The target is an acetyltransferase of the GNAT family from Gammaproteobacteria. The site spans a helix, nearby loops and the strands beside them, and the binder is a helical miniprotein of 64 residues. Every structure and binding outcome here comes from prediction, and nothing has been measured.

Target sequence: MNIEYRFIDVETDYETCYEFRKDAYFCSFATYQGFETFIEGYKERLLERIHHPDWFYFHLWYGGRIIGQLEFRCFSTLKKTGYLHLIYLAAEYRGMGLAGELERFIAGRLMEKGCQYCLLSVSRSNQRTLIHYAKFGWHYDSPNPKHDTTDFYLRVLSE

Starting binder: MDEQEELARELAQAFYEYNLRQGKTPEEAYESFKKWYESLKGKASEEFLKFLEMALEVLKEKMN

Predicted starting complex, target first:
């Protein structure tokens, strides 16, 4: 399966970004309640960040269609540590063995920038996602002080 | 077994398999997970701690 990674064209494809975030939100919480607050200012943040060399916003293309979205950055709050904001595949492309390729792509981009680690945050109640991250080498790091129900997980990018 | 037990077994299995692929022993995997569990006492809900306890017991069984 030949996936193309293209930088997001926010002006053209924002509606796709919005819908992917909406679906990702539902996948995480089993509801759309609160999504409007969650998504406030998202387009503005994309437009601001897309020009920064340490922020990565990709659409995954296959057969002329956008099938997924990646959002991550290098140099978070920890030294040599990136942050994974979104790893998303449309439902019909899940379970096809693509997750490992996406994890390798993210790791490669972060290592090119000099990152050695990557962080993400996830709710303790999202047990299915915790299992997924365990499969790909993400391990517990610390509680998230800003959101008392979530924890940070860390991945060593070279593993 | 109920849904929580099944998910806990899946978590333990995924954690175990990853650690062994990295060259860790079953004992090292168990101790790493136990350290995580211990760090959340007094912070996480009793429900989440029981979930992690179930996974930790699965990892303990894999040492024997």
């Amino acid at each position: 399966m030949n996936i193309e990674y293209r930088f997001i064209d926010v002006e053209t494809d924002y509606e796709t970004c919005y819908e992917f975030r909406k679906d990702a939100y539902f996948c995480s919480f089993a509801t759309y309640q609160g999504f409007e607050t969650f998504i406030e200012g998202y387009k503005e943040r994309l437009l601001e960040r897309i020009h920064h060399p340490d922020w990565f916003y990709f659409h995954l293309w296959y057969g002329g269609r956008i099938i997924g979205q990646l959002e991550f950055r290098c140099f978070s709050t920890l030294k040599k540590t990136g942050y994974l904001h979104l790893i998303y595949l449309a439902a019909e492309y899940r379970g096809m063995g693509l997750a490992g390729e996406l994890e390798r792509f993210i790791a490669g981009r972060l290592m090119e920038k000099g990152c050695q680690y990557c962080l993400l945050s996830v709710s303790r109640s999202n047990q299915r996602t915790l299992i997924h991250y365990a499969k790909f080498g993400w391990h517990y790091d610390s509680p998230n002080p800003k959101h008392d129900t979530t924890d940070f997980y860390l991945r060593v990018l070279s593993e | 077994m109920d849904e929580q037990e099944e998910l806990a077994r899946e978590l333990a299995q995924a954690f175990y398999e990853y650690n062994l692929r990295q060259g860790k022993t079953p004992e090292e995997a168990y101790e790493s997970f136990k350290k995580w569990y211990e760090s959340l006492k007094g912070k996480a809900s009793e429900e989440f701690l029981k979930f992690l306890e179930m996974a930790l017991e699965v990892l303990k069984e894999k040492m024997n």

Below, residues numbered above 100 belong to the target, and all others to the binder. Each mutant is made from and compared with the parent sequence, the best design up to that point.

Problem. F48, on the binder's third helix, lies against target residues R124 and L130. What does F48H do?

Solution. The mutation is predicted to be damaging, and the parent stays. Histidine still rests on R124 but no longer touches L130. In this setting, the smaller, more polar ring probably covers the leucine less well than phenylalanine does.

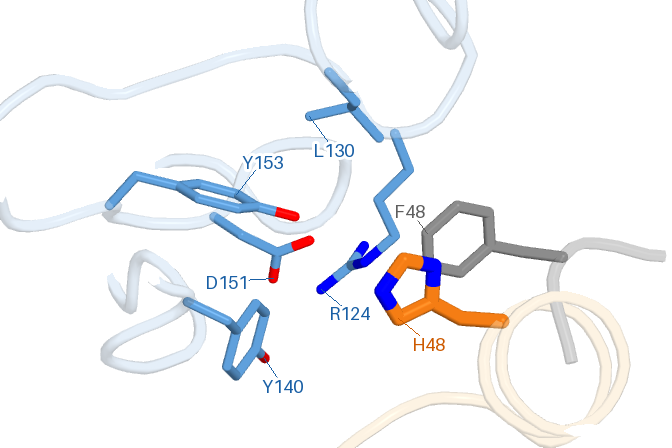
F48H near target R124, L130, Y140, D151 and Y153, with the old side chain gray, the new one orange and target residues blue, as in all close-ups. Each close-up shows one of several predicted models, with close polar atoms joined by dashes; some don't hold up in repeat predictions, and the text doesn't count them.

Problem. How does the first helix respond to Q4N with L11A?

Solution. The pair is predicted to be severely damaging, and the mutant cannot be placed reliably on the target. In the parent, Q4 hydrogen-bonds to Q127 and L11 packs against I131. Both replacements are shorter and may fall short of their partners, though their effects cannot be separated.

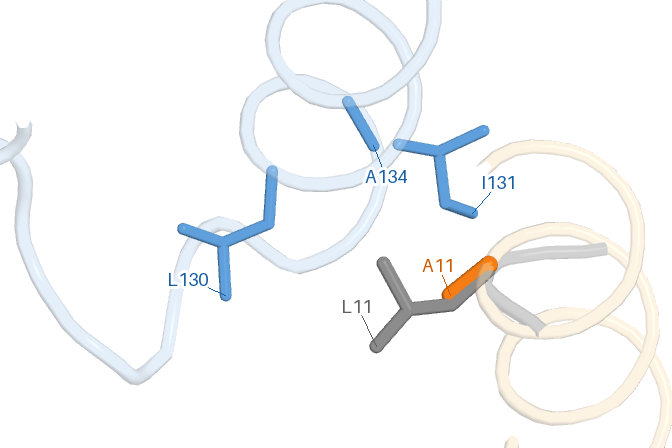
L11A, overlaid on the parent's pose, beside target L130, I131 and A134.

Problem. What follows from W36R in the second helix and F51Y in the third?

Solution. Together they are predicted to be damaging. Arginine keeps tryptophan's contacts with Y140 and Y153 and adds a hydrogen bond to Y153, while tyrosine stays against Q127. The contacts do not explain the loss, and an extra hydrogen bond is no guarantee of improvement.

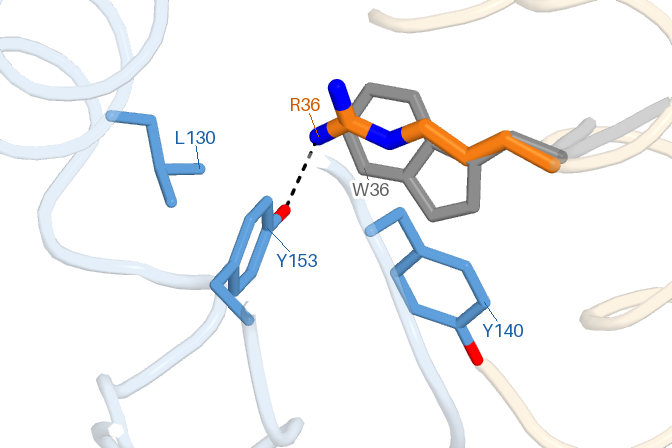
W36R with target L130, Y140 and Y153.

Problem. L40 in the second helix touches Y140, while E53 in the third has no lasting target contact. What comes of L40A with E53K?

Solution. This mutant is predicted to be advantageous and becomes the parent sequence. Alanine gives up the Y140 contact, K53 stays clear of the target, and binder K43 now rests on P143. A smaller residue at 40 may let the neighbouring loop settle differently, but the charge reversal at 53 could also contribute.

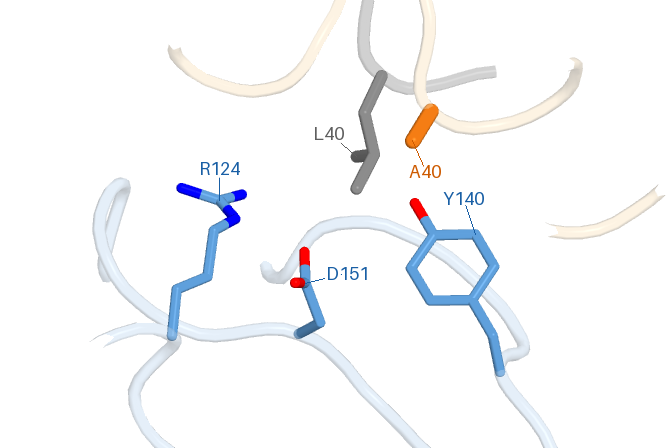
L40A with target R124, Y140 and D151.

Problem. F15, in the first helix, only grazes A134. How does F15Q fare?

Solution. The prediction is that it is highly damaging, even though glutamine packs against A134. The interface offers no explanation. Phenylalanine may instead support the binder's own hydrophobic core, a job that suits a polar amide poorly.

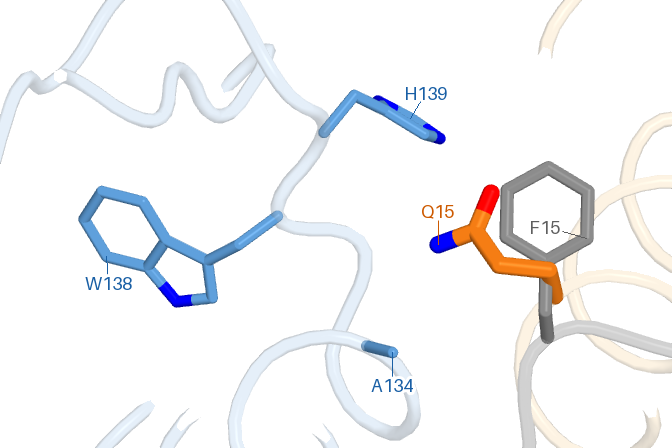
F15Q with target A134, W138 and H139.

Problem. What happens when L11Y and Y18L are combined in the first helix?

Solution. The combination is predicted to be very damaging, and no trustworthy complex emerges. L11 normally fits against I131, and Y18 lies over F136 and G137. Tyrosine could crowd the first spot, while leucine lacks the broad ring and hydroxyl offered at the second. Either could be responsible.

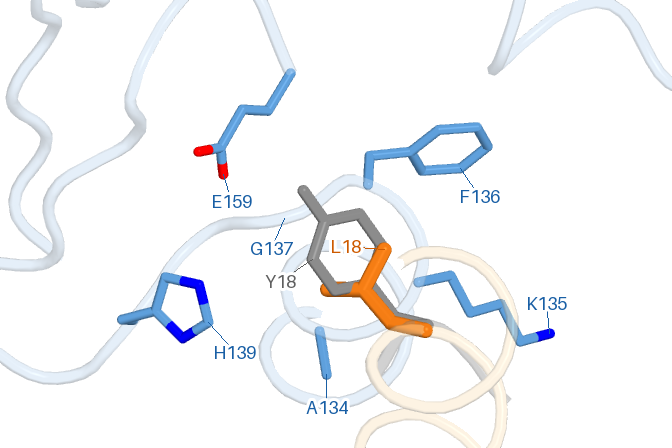
Y18L with target A134, K135, F136, G137, H139 and E159.

Problem. What is the effect of F15E with A44L, in the loop before the third helix?

Solution. A strongly damaging effect is predicted. E15 packs on and hydrogen-bonds to H139, and residue 44 trades R124 for Y140. Binder W36 gains H139 but loses Y153, while K43 leaves P143 and F48 leaves R124. A polar residue at 15 may again unsettle the core, although A44L could share the blame.

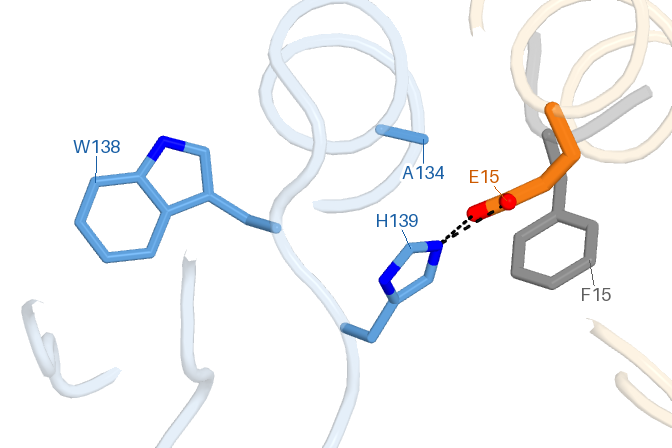
F15E with target A134, W138 and H139.

Problem. Can leucine replace the ring that rests on Q127, as in F51L?

Solution. F51L is predicted to be severely damaging, leaving the binder without a dependable pose. Since it is the only mutation, hydrophobicity alone appears insufficient here. A flat ring probably covers the glutamine side chain better than a branched aliphatic group can.

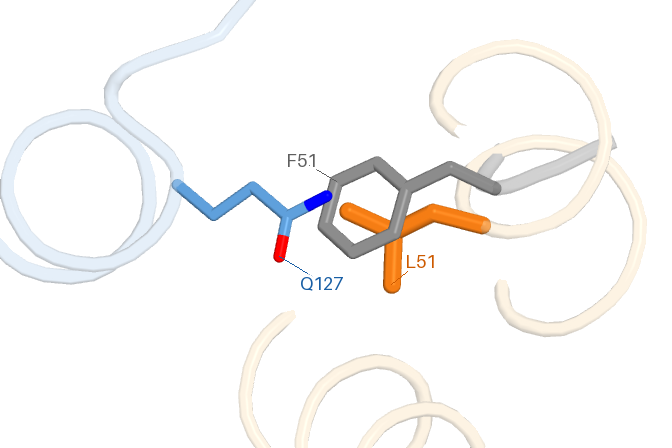
F51L beside target Q127.

Problem. How do L7I and Y18K, both in the first helix, affect the design?

Solution. They are predicted to be heavily damaging, and the placement becomes uncertain. Parent L7 touches Q127, R128 and I131, and isoleucine branches closer to the backbone, which changes the fit and suits helices less. Lysine removes the ring over F136 and G137. Neither mutation is isolated.

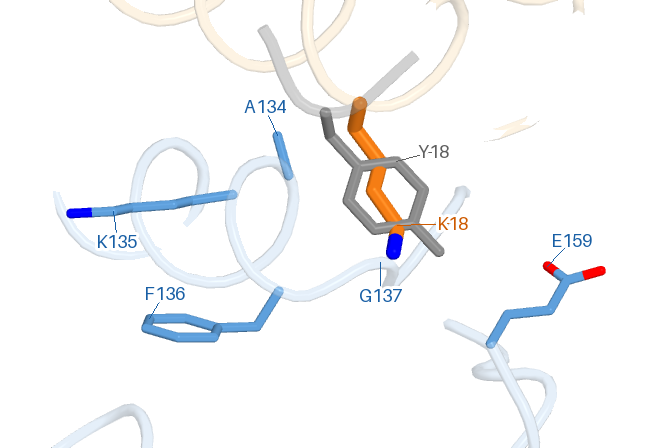
Y18K with target A134, K135, F136, G137 and E159.

Problem. What about L11V with R21D, also in the first helix?

Solution. This pair is predicted to be very damaging, with no credible bound arrangement. Valine has less reach toward I131 than leucine. R21 hydrogen-bonds to the K135 backbone near the end of the target helix, where exposed carbonyls welcome a positive donor, and a short, negative aspartate is unlikely to substitute.

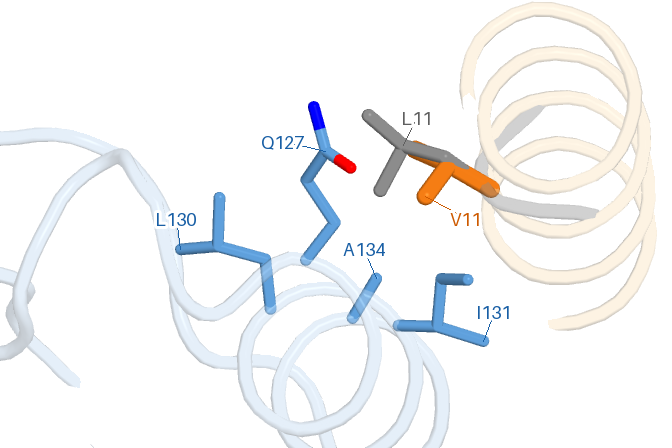
L11V, overlaid on the parent's pose, with target Q127, L130, I131 and A134.

Problem. What does Q4L with F48H do to the current parent?

Solution. The two are predicted to be strongly advantageous, and both are carried forward. L4 merely brushes Q127, giving up the hydrogen bond. H48 trades L130 for Y140, keeps R124 and hydrogen-bonds to Y153. Binder L11 picks up L130, and Y18 gains K135 and a hydrogen bond to the E159 backbone, while W36 leaves Y140 and Y153 and K43 leaves P143.

F48H alone was predicted to be damaging in the starting design, so its value seems to depend on context. Q4L, the inherited L40A and E53K, or some combination may allow this rearranged fit.

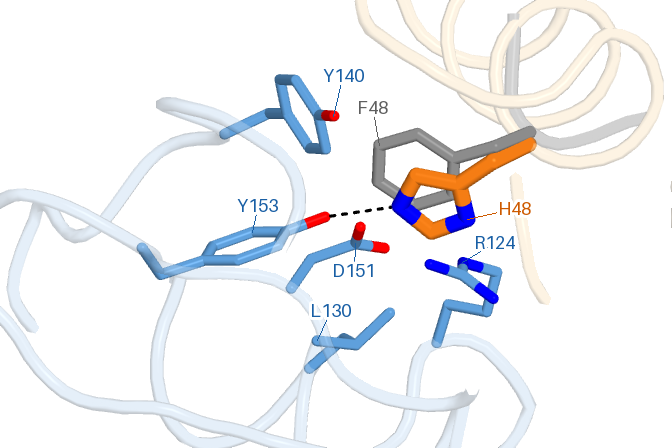
F48H with target R124, L130, Y140, D151 and Y153, the parent overlaid on the mutant's pose.

Problem. What results from E10Q in the first helix together with the reversion H48F?

Solution. The result is predicted to be highly damaging. Q10 keeps I131 but loses the salt bridge to R128, which binder E3 takes up. F48 returns to L130, giving up Y140 and the Y153 hydrogen bond, while L11 loses L130 and L7 loses Q127. This is consistent with histidine helping in this background, but the lost charge at 10 may matter too.

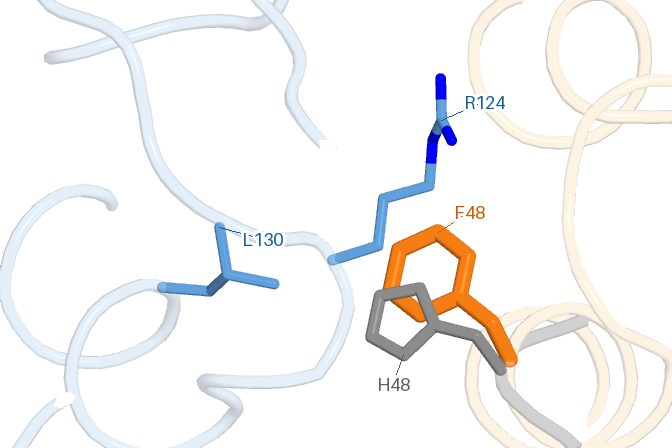
H48F with target R124 and L130, the parent overlaid on the mutant's pose.

Problem. W36 now packs on and hydrogen-bonds to H139, and L52 in the third helix touches Y140. How does W36N with L52F fare?

Solution. It is predicted to be damaging. N36 stays against H139 but hydrogen-bonds to the Y140 backbone instead, and F52 keeps Y140. Further away, L11 loses L130, and both Y18's backbone hydrogen bond and K24's salt bridge to E159 disappear. The cost may come from a shift across the interface.

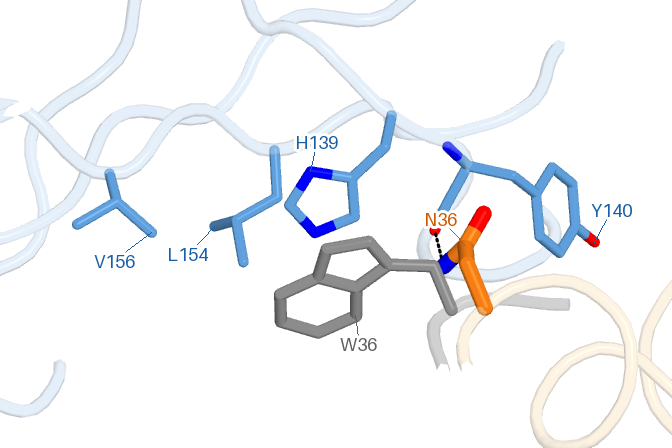
W36N with target H139, Y140, L154 and V156.

Problem. What does L52F do by itself?

Solution. Alone, it is predicted to be severely damaging. F52 still meets Y140, but H48 loses that ring while gaining a hydrogen bond to D151. The L11 contact with L130 and the K24 salt bridge vanish again. The bulkier residue probably displaces its neighbours, which the small N36 may have partly relieved.

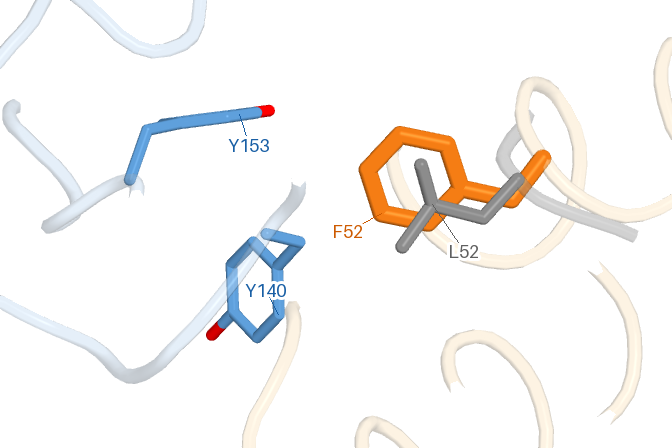
L52F with target Y140 and Y153.

Problem. What is the outcome of W36K with F51Y?

Solution. Prediction marks this mutant as very damaging, and its docking is unreliable. Flexible, charged lysine replaces the ring against H139, and tyrosine adds a hydroxyl near Q127. As with W36R and F51Y earlier, either change could carry the cost.

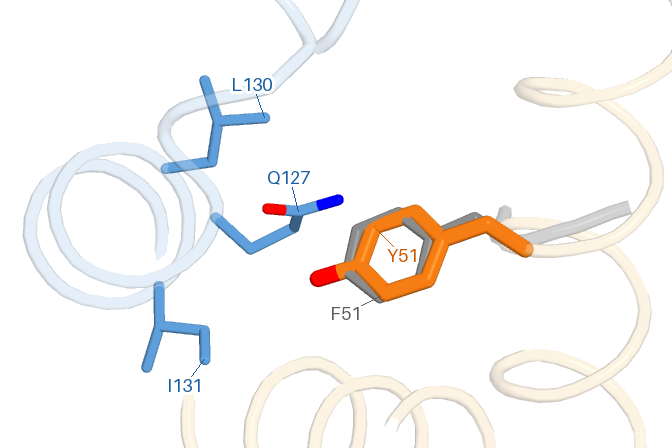
F51Y with target Q127, L130 and I131.

Problem. A14 in the first helix sits against A134 and K135. What happens with A14G and H48E?

Solution. The pair is predicted to be tolerated, about level with the parent, which is retained. The binder adopts a different pose, however: G14 lightly touches Y140, and E48 lies on S125, away from R124, Y140 and Y153. The tie therefore says little about how either residue suits the parent's arrangement.

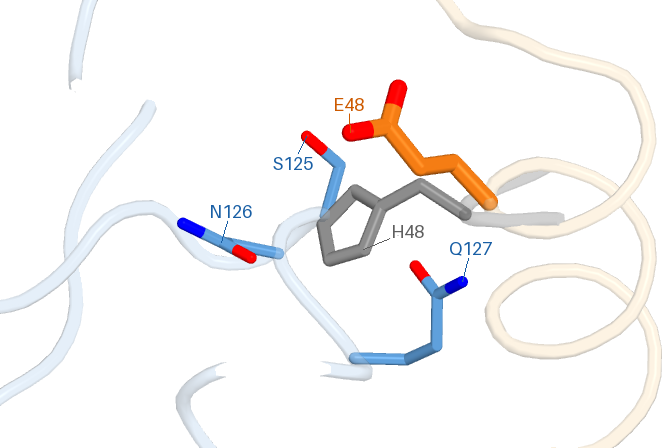
H48E with target S125, N126 and Q127, the parent overlaid on the mutant's pose.

Problem. L4 only skims Q127. What does L4V do?

Solution. It is predicted to be strongly damaging. Valine makes no persistent target contact, but losing so light a touch hardly explains the size of the effect. Valine's weaker helix preference may destabilize the start of the binder.

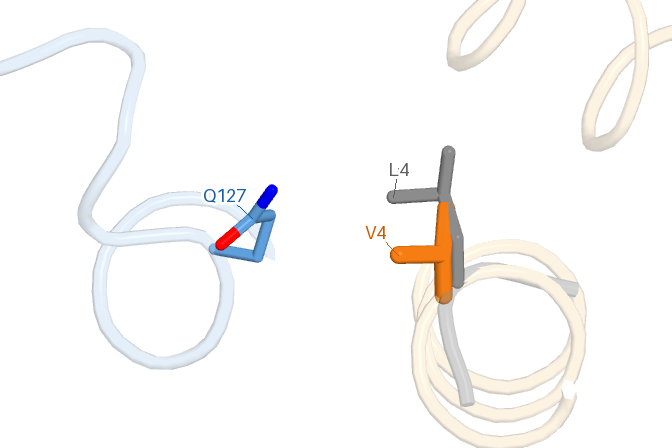
L4V beside target Q127.

Problem. How does R21H combine with F51L?

Solution. The combination is predicted to be highly damaging, and no pose can be trusted. Histidine may be too short to reach the K135 backbone, and leucine removes the ring at Q127. F51L alone had a similar effect in an earlier parent, so R21H cannot be judged here.

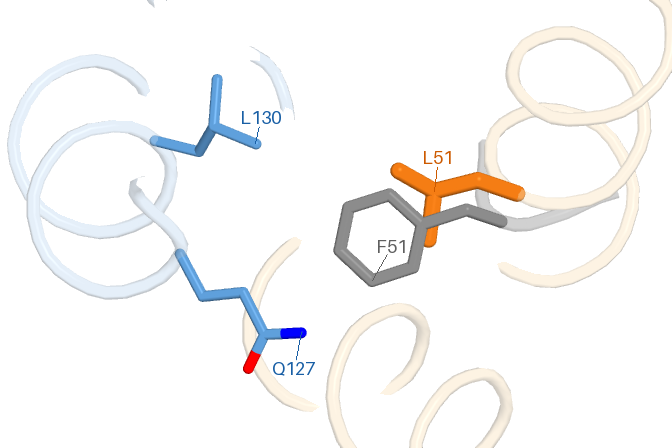
F51L with target Q127 and L130.

Problem. In this parent, A40 rests against Y140. What does A40Q do?

Solution. A40Q is predicted to be advantageous and is kept. Glutamine hydrogen-bonds to both R124 and Y140, which neither alanine nor leucine can do with its side chain. W36 regains Y140 and Y153, and H48 hydrogen-bonds to the R124 backbone. These gains seem to outweigh L11 losing L130 and Y18 losing K135 and its bond to the E159 backbone.

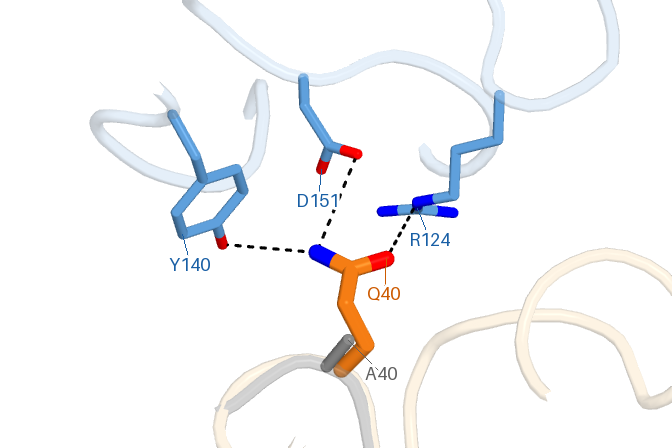
A40Q with target R124, Y140 and D151, the parent overlaid on the mutant's pose.

This last mutant is the best design overall. It differs from the start by Q4L, L40Q, F48H and E53K, has a confidently modelled interface, and is predicted to bind far better.

Final binder: MDELEELARELAQAFYEYNLRQGKTPEEAYESFKKWYESQKGKASEEHLKFLKMALEVLKEKMN

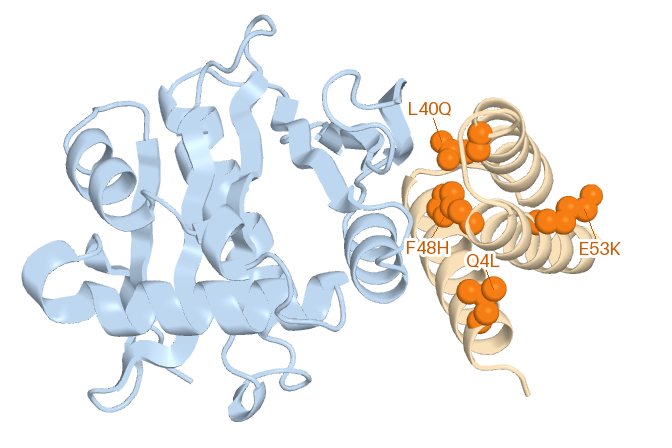
The final complex, with the target pale blue, the binder pale orange and side chains that differ from the start as orange spheres.

Along the target helix, the predictions favor a mostly nonpolar binder face: L7, L11 and the stem of E10 around I131, a small A14 against A134 and K135, and F51 on Q127. At the helix's end, they favor keeping Y18 over F136 and G137 with a hydrogen bond to E159, and R21 reaching the K135 backbone. Apart from F51, support for these residues comes from contacts and paired mutations.

Near R124 and the strands, the predictions favor W36 on Y140 and Y153, flanked by hydrogen-bonding side chains: glutamine at 40 and, in the company of the other retained mutations, histidine at 48. They disfavor leucine at 51, added bulk at 52, polar residues at 15 and valine in place of L4. Those last two positions hardly touch the target, which suggests that preserving the binder's own fold matters alongside its contacts.